Target: haloacid dehalogenase from an unclassified Rhodococcus; the sequence may be one domain of it.

Target sequence: MTSDLVMVDLDGTLLDRDAAFRRSVQRFVHVHRLGEPAAQWIMNLDDDGYTPRAQIADALTAEFPMLRPTDCWALLDEGGSEDIEISESVVAALNCIRAAGRHVVIVSNGPTAMQERKIHRTGLNAIVDGWVISQSEGISKPNPEIFRRSAAKVGAEVPGAWMIGDNAESDIRAAQLIGCRTSWISRGREWPHTDFQPTRVDDDVSDALLATERRSRAIQ

Starting binder, a minibinder of 66 residues: SREEIEELVRLAVRTNKDYILKKVDEGDEEQLEKFAEFFYQEQFKDLGISLEELKKLVREAIEELQ

This is the structural model for those sequences.
Amino acid sequence: MTSDLVMVDLDGTLLDRDAAFRRSVQRFVHVHRLGEPAAQWIMNLDDDGYTPRAQIADALTAEFPMLRPTDCWALLDEGGSEDIEISESVVAALNCIRAAGRHVVIVSNGPTAMQERKIHRTGLNAIVDGWVISQSEGISKPNPEIFRRSAAKVGAEVPGAWMIGDNAESDIRAAQLIGCRTSWISRGREWPHTDFQPTRVDDDVSDALLATERRSRAIQ
Amino acid sequence: SREEIEELVRLAVRTNKDYILKKVDEGDEEQLEKFAEFFYQEQFKDLGISLEELKKLVREAIEELQ
């Protein structure tokens, strides 16, 4: 019935990918002398990482003819991982719930090489129990199979597990449909749906992580 | 140009060298194939190079890492 599994998204949840990407963009704009407004233009184009990177590359070279394709792809391949950081509170929360018996598995849509680079650079590889990345699996959120494969990493079942994420559809709706409890990481946004609600709304992922522990401690 | 394509391939491989070298060490040819196929679909398919040509360039770039 109750699962010890905590599934957690990477970008926009455990890691502030957009803040790291913005720092890379600011450096890129400065180095290539694109002008101050260009940074926000690039961030809008990126659309929190949802815009296909080839479209971003094409738009950059069309708008700024001095840029070479290799300039654009250097930004797109490394941006968001060069300056990626994890907060001490998130590290502490992960350690705390794992010490309390939770199994933590990262579930991420994205290119495997990029996502693993972020996991290793931040030390997440040493403080989670595994990860499942859509490129390696050949399936992505919201396909329920990716959550089942995540549970399999730690010998758990999906019903009664937690899913913590920042995407209302691919993280929250998808996980609830297969029996998970959910925490939506708002990051100052308002919940965008009226037809369903997450189990919790948390602005800070460390609070969401620690909340998974409460039921276990009550038993003990 | 072909030269630009080769530069982009080297960039993609260098940027992801830790991942690639790990998969080479593990002998995980399937994941190395998926890496090449991902970059083909995302970056190279409209540049006038075939997937097989791209795989060859990727293998050459990987050899340069070693």

Every structure and every effect on binding below is computed, read from how a structure prediction model scores the interface; nothing here is measured.

## Variant 1: L8->F

The L8->F variant will presumably show weaker predicted binding than the best design so far, which at this point is the starting design. L8 sits in the binder's first helix, where its side chain rests against P69, T70 and W73 of the target. With phenylalanine there, the model no longer settles on a placement it trusts, so no new contacts can be read. A likely reason is size: the aromatic ring is bulkier than leucine and may not fit the same space. The starting design stays in place.

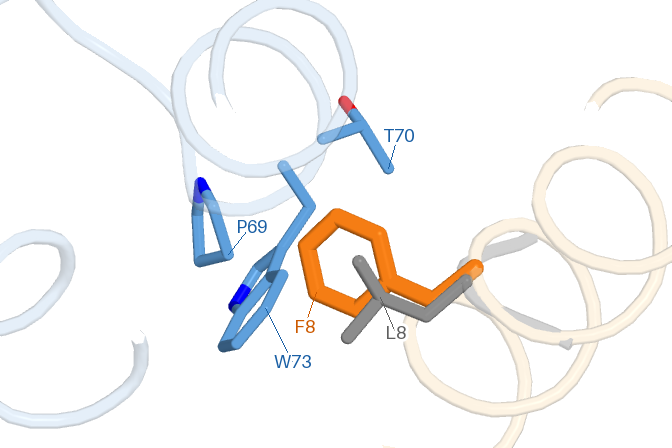
Close-up of L8->F laid onto the earlier design's pose, with the old side chain gray, the new one orange and target residues P69, T70 and W73 blue. Each close-up shows one of several predicted models, with close polar atoms joined by dashes; the text goes by what most predictions agree on, which may be fewer bonds.

## Variant 2: Q43->Y

Once Q43->Y is in the sequence, predicted affinity will be lower. Q43 is in the binder's second helix and lies against the target's W73. The mutation exchanges a side-chain amide for a larger aromatic ring, and the predicted pose becomes too uncertain to say what the tyrosine touches. Losing the amide beside W73 may be part of the cost, though the contacts cannot confirm it. Q43 is kept.

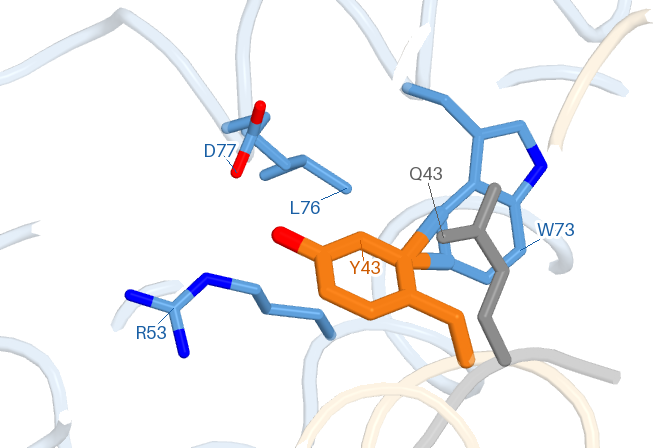
Close-up of Q43->Y, with target residues R53, W73, L76 and D77.

## Variant 3: Y19->M

The Y19->M variant should bind the target less tightly than the best design so far, according to the prediction. Y19, in helix 1, lies across T112, A113 and E116 of the target. Methionine is also a long side chain, but it has neither the aromatic ring nor the hydroxyl group. The model gives no reliable placement for it. The inference is that this patch favors the broad, flat face of a ring, which a flexible chain does not replace. Y19 stays.

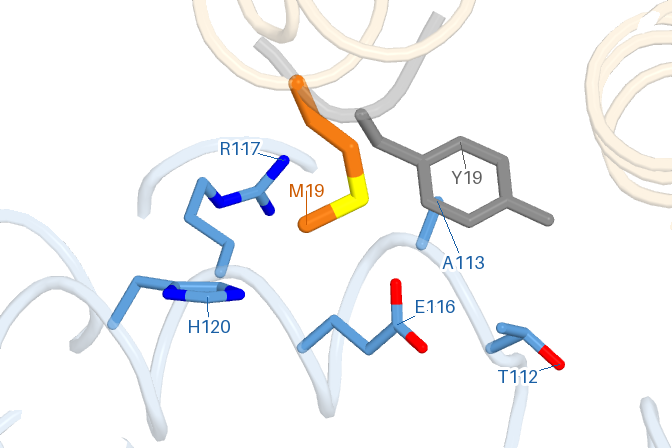
Close-up of Y19->M, with target residues T112, A113, E116, R117 and H120.

## Variant 4: E7->F

Record for E7->F. Predicted outcome: loss of affinity. E7 is in helix 1, where its negative charge pairs with the target's R68 in a salt bridge and its side chain also lies against T70. Phenylalanine carries no charge, so it cannot keep that pairing, which probably accounts for at least some of the loss. The predicted pose is not firm enough to show whether the ring finds other contacts. The best design so far is still the starting one.

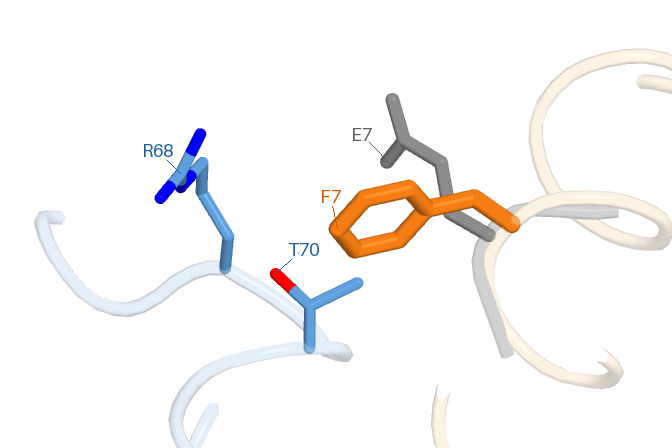
Close-up of E7->F, with target residues R68 and T70.

## Variant 5: Y19->L

The Y19->L variant will presumably show weaker predicted binding than the best design so far. This is the helix 1 position next to T112, A113 and E116 again, now with a shorter, branched, nonpolar side chain. As with methionine, the model cannot place the binder with confidence. Leucine and methionine are both hydrophobic and both lack the ring, so the pair of results fits the idea that greasiness alone does not stand in for tyrosine here. Y19 is retained.

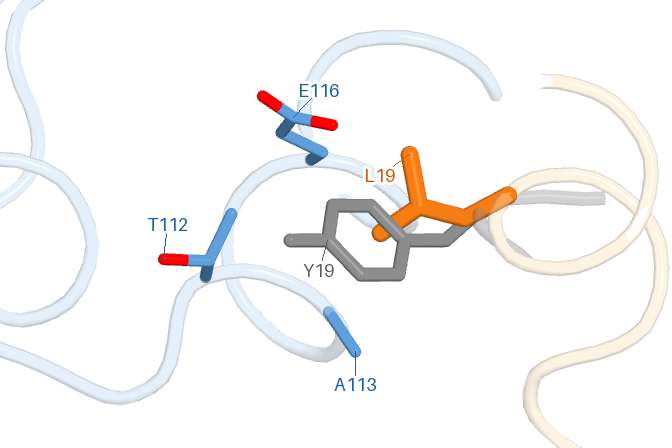
Close-up of Y19->L, with target residues T112, A113 and E116.

## Variant 6: L8->I

Once L8->I is in the sequence, predicted affinity will be essentially unchanged. At this helix 1 position the isoleucine still rests against T70 and W73 of the target but lets go of P69. Small shifts appear nearby: Q43 gains a hydrogen bond to the target's D77, while L11 loses its contact with T70 and E42 its contact with W73. Isoleucine is as large and as nonpolar as leucine, which may be why the exchange is tolerated. With no clear gain, it is not carried forward, and L8 remains.

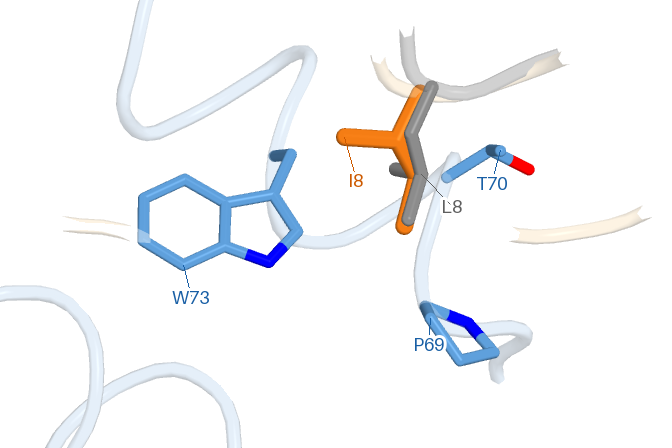
Close-up of L8->I, with target residues P69, T70 and W73.

## Variant 7: F39->E

The F39->E variant should bind the target more tightly than the best design so far, by this prediction. F39 is in helix 2 and has only marginal contact with R53 and D77 of the target, so little is given up when it goes. The contacts do not explain the gain, however. The new glutamate sits near D77, which is also negative, and the neighboring E42 loses its packing against R53 and W73, though it keeps its salt bridge to R53. E39 is carried forward, and this variant becomes the best design so far.

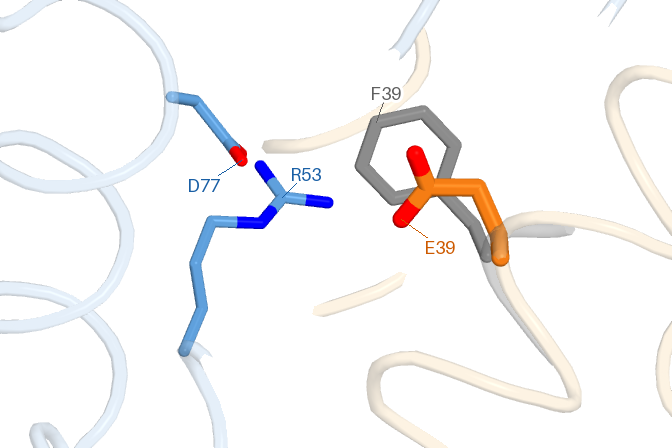
Close-up of F39->E, with target residues R53 and D77.

## Variant 8: Q31->I

Record for Q31->I. Predicted outcome: large loss of affinity. Q31 is in helix 2 and meets the target at S136, where its side chain hydrogen-bonds to both the side chain and the backbone of that serine and also lies against it. Isoleucine is similar in bulk but has no group that can form a hydrogen bond. Losing those bonds is the probable reason for the drop, although the variant's own pose is too uncertain to inspect. Q31 stays, along with E39.

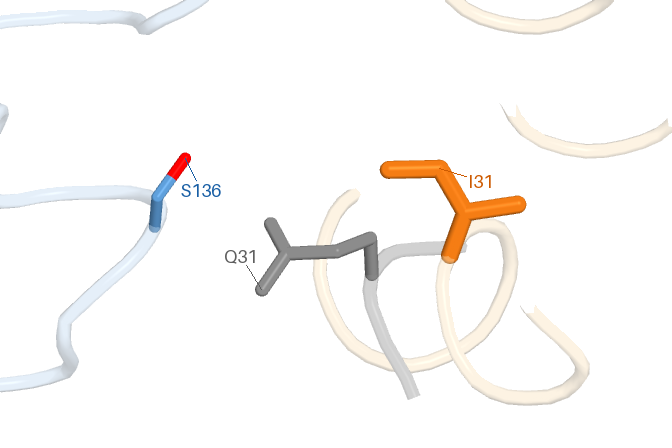
Close-up of Q31->I laid onto the earlier design's pose, with target residue S136.

## Variant 9: E42->K

The E42->K variant will presumably show far weaker predicted binding than the best design so far. In helix 2, E42 forms a salt bridge with the target's R53. Lysine reverses the charge, so two positive groups would face each other where opposite charges had met. Repulsion is the natural inference, and the model finds no dependable arrangement for the variant. E42 is kept.

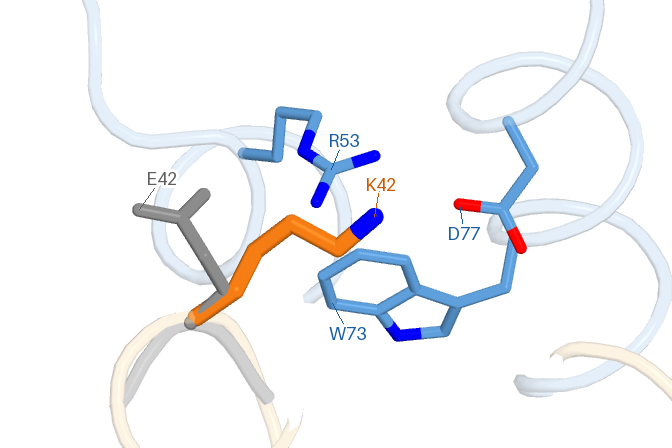
Close-up of E42->K laid onto the earlier design's pose, with target residues R53, W73 and D77.

## Variant 10: E4->F

Once E4->F is in the sequence, predicted affinity will be lower. E4 is near the start of helix 1, and its side chain lies against P69 of the target. An aromatic ring next to a proline is often a comfortable pairing, so the old contact does not explain this result. The new one is no help either, because the model is unsure where the phenylalanine goes. E4 is retained.

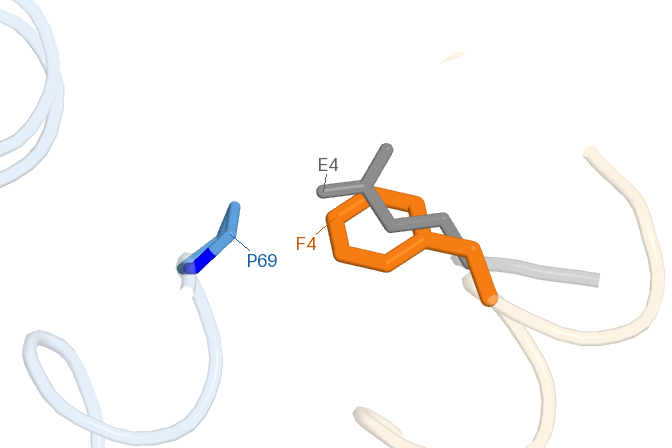
Close-up of E4->F, with target residue P69.

## Variant 11: E42->Q

The E42->Q variant should bind the target less tightly than the best design so far, as the model sees it. Glutamine has nearly the same size and shape as glutamate but no charge, which makes this a cleaner test of the salt bridge to the target's R53. In the predicted structure the bridge is gone, and Q42 has only faint contact with R53, A54 and W73. The negative charge therefore seems to matter at this helix 2 position, beyond the space the side chain fills. E42 stays.

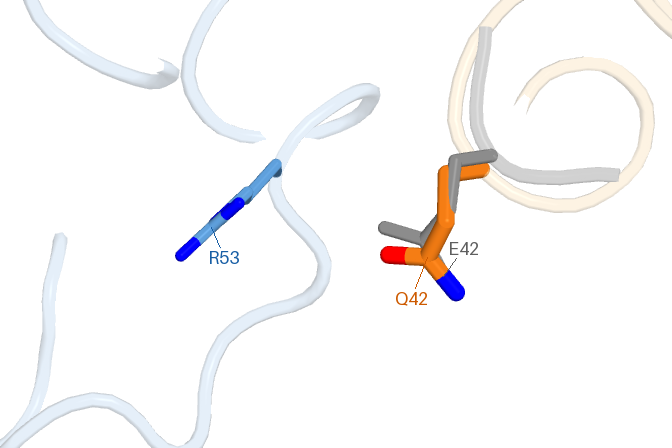
Close-up of E42->Q, with target residue R53.

## Variant 12: E39->A

Record for E39->A. Predicted outcome: large loss of affinity. E39 is the helix 2 glutamate carried forward earlier, the one close to the target's negative D77. Taking away a like charge might be expected to help, yet the prediction goes firmly the other way, and the pose becomes unreliable. The contacts do not account for this. They suggest only that the glutamate is doing something useful that its proximity to D77 does not reveal. E39 remains in the best design so far.

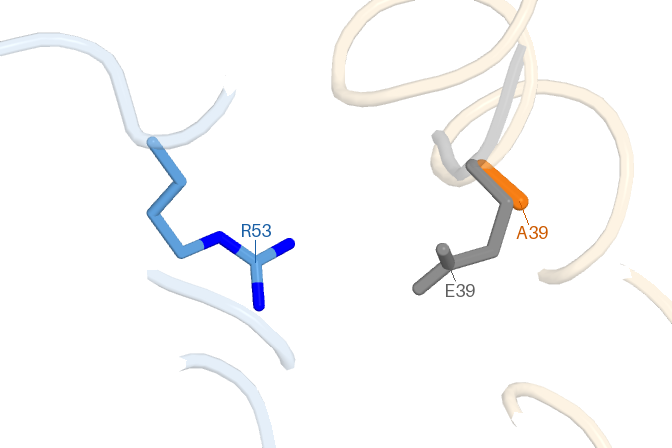
Close-up of E39->A laid onto the earlier design's pose, with target residue R53.

## Variant 13: E42->P

The E42->P variant will presumably show far weaker predicted binding than the best design so far. Proline cannot provide the negative charge that pairs with the target's R53, and it is also a poor fit within a helix, where it tends to disturb the backbone. Either effect could contribute, and this variant cannot separate them. The model offers no trustworthy pose. E42 is kept once more.

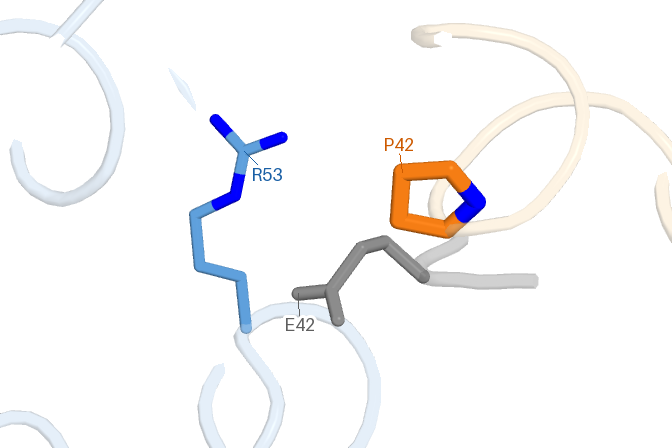
Close-up of E42->P, with target residue R53.

## Variant 14: L47->K

Once L47->K is in the sequence, predicted affinity will be much higher. Position 47 is in a loop of the binder, and neither the leucine nor the lysine has a lasting contact with the target. The only listed change is at a distance: E39 no longer sits close to D77, which relieves an unfavorable pairing of like charges. That may help, but it seems thin support for so large a predicted gain, and the contacts leave most of it unexplained. K47 is carried forward with E39, giving a new best design so far.

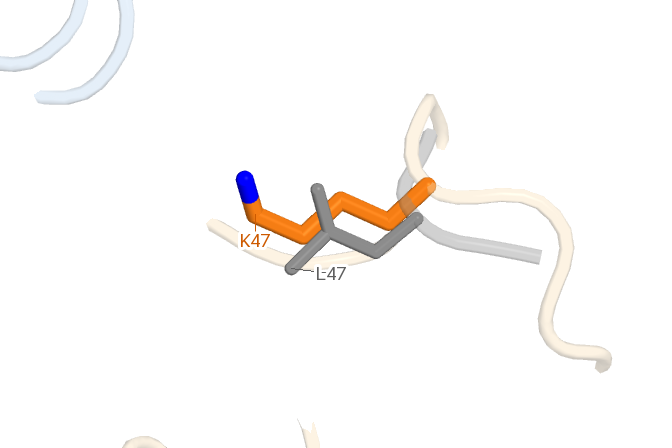
Close-up of L47->K, where no target residue is close enough to be drawn.

## Variant 15: E39->R

The E39->R variant should bind the target much more tightly than the best design so far, again by prediction. The glutamate in helix 2 had no steady contact left, whereas the arginine forms a salt bridge with the target's D77. The opposite charge is the likely advantage, even though R39 also comes near the positive R53. Other contacts appear as well: N16 hydrogen-bonds to R117, E42 packs against R53, and K47 forms a salt bridge with D58. Q43 loses a hydrogen bond to W73. R39 replaces E39, and the best design so far now carries R39 and K47.

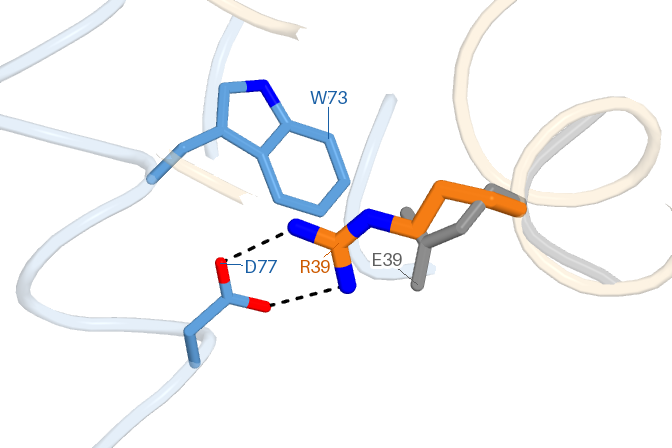
Close-up of E39->R, with target residues W73 and D77.

## Variant 16: Q43->I

Record for Q43->I. Predicted outcome: loss of affinity. The isoleucine still lies against the target's W73, so the main contact of this helix 2 position survives. What disappears is the amide of Q43 and, further off, the salt bridge between K47 and the target's D58. Tyrosine at this position also lacked the amide and also fared worse, so a preference for glutamine's polar group is a reasonable guess, not a settled one. Q43 stays.

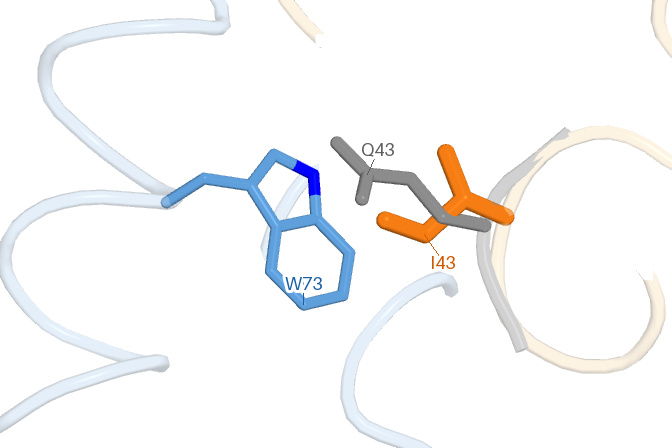
Close-up of Q43->I, with target residue W73.

## Variant 17: R39->W

The R39->W variant will presumably show far weaker predicted binding than the best design so far. Tryptophan does make contact, lying against W73, D77 and P111 of the target, but it cannot form the salt bridge that R39 has with D77. N16 also loses its hydrogen bond to R117, and E42 its packing against R53. The lost charge pairing is the likeliest cause, and the added aromatic surface evidently does not make up for it in the prediction. R39 is kept.

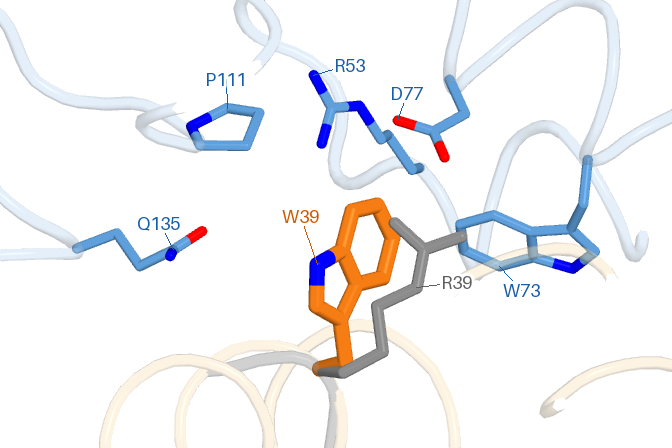
Close-up of R39->W, with target residues R53, W73, D77, P111 and Q135.

## The best design overall

The best design overall is the one carrying R39 and K47, reached through F39->E, L47->K and E39->R. It differs from the start at only those two positions, its predicted binding is far stronger, and the model is confident of its interface.

Final binder sequence: SREEIEELVRLAVRTNKDYILKKVDEGDEEQLEKFAEFRYQEQFKDKGISLEELKKLVREAIEELQ

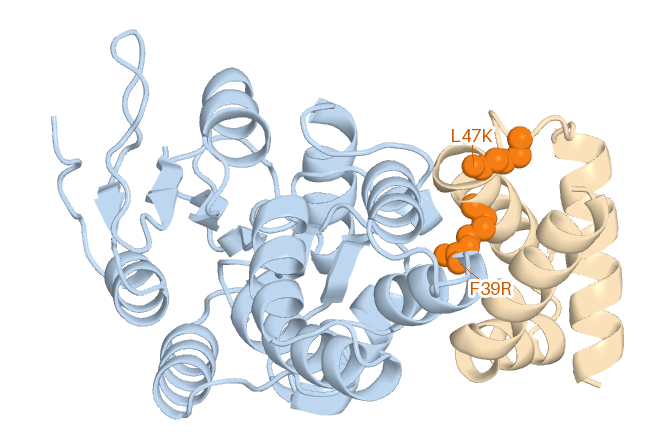
The whole final complex, target pale blue and binder pale orange, with the side chains that differ from the start as orange spheres.

## What this target wants from a binder

The predictions favor a binder that matches charge with charge around a nonpolar center. At position 42 they favor a negative side chain facing the target's R53: neutral glutamine is predicted to cost affinity, and lysine and proline to cost much more. At position 39 they favor arginine, which can pair with D77. Glutamate there is predicted to be better than phenylalanine or alanine, for reasons the contacts do not show, and tryptophan is predicted to be far worse than arginine.

Position 31 appears to need a side chain that can hydrogen-bond to S136, as glutamine does. Position 19 favors tyrosine over leucine or methionine against T112 and A113. Position 8 favors a medium-sized nonpolar side chain near T70 and W73; leucine and isoleucine are predicted to be about equal, and phenylalanine worse. Position 43 favors glutamine beside W73. Lysine at position 47 is predicted to help greatly, but its salt bridge with D58 appears only once R39 is present, so that bridge cannot explain the first gain.

What to avoid is adding nonpolar bulk where a polar or charged side chain already works. Phenylalanine is predicted to do worse than glutamate at positions 4 and 7, although it is the only replacement tried at either. L11, T15, N16, K34 and F38 also contact the target in the final model, but none of them is varied here, so how much each matters remains open.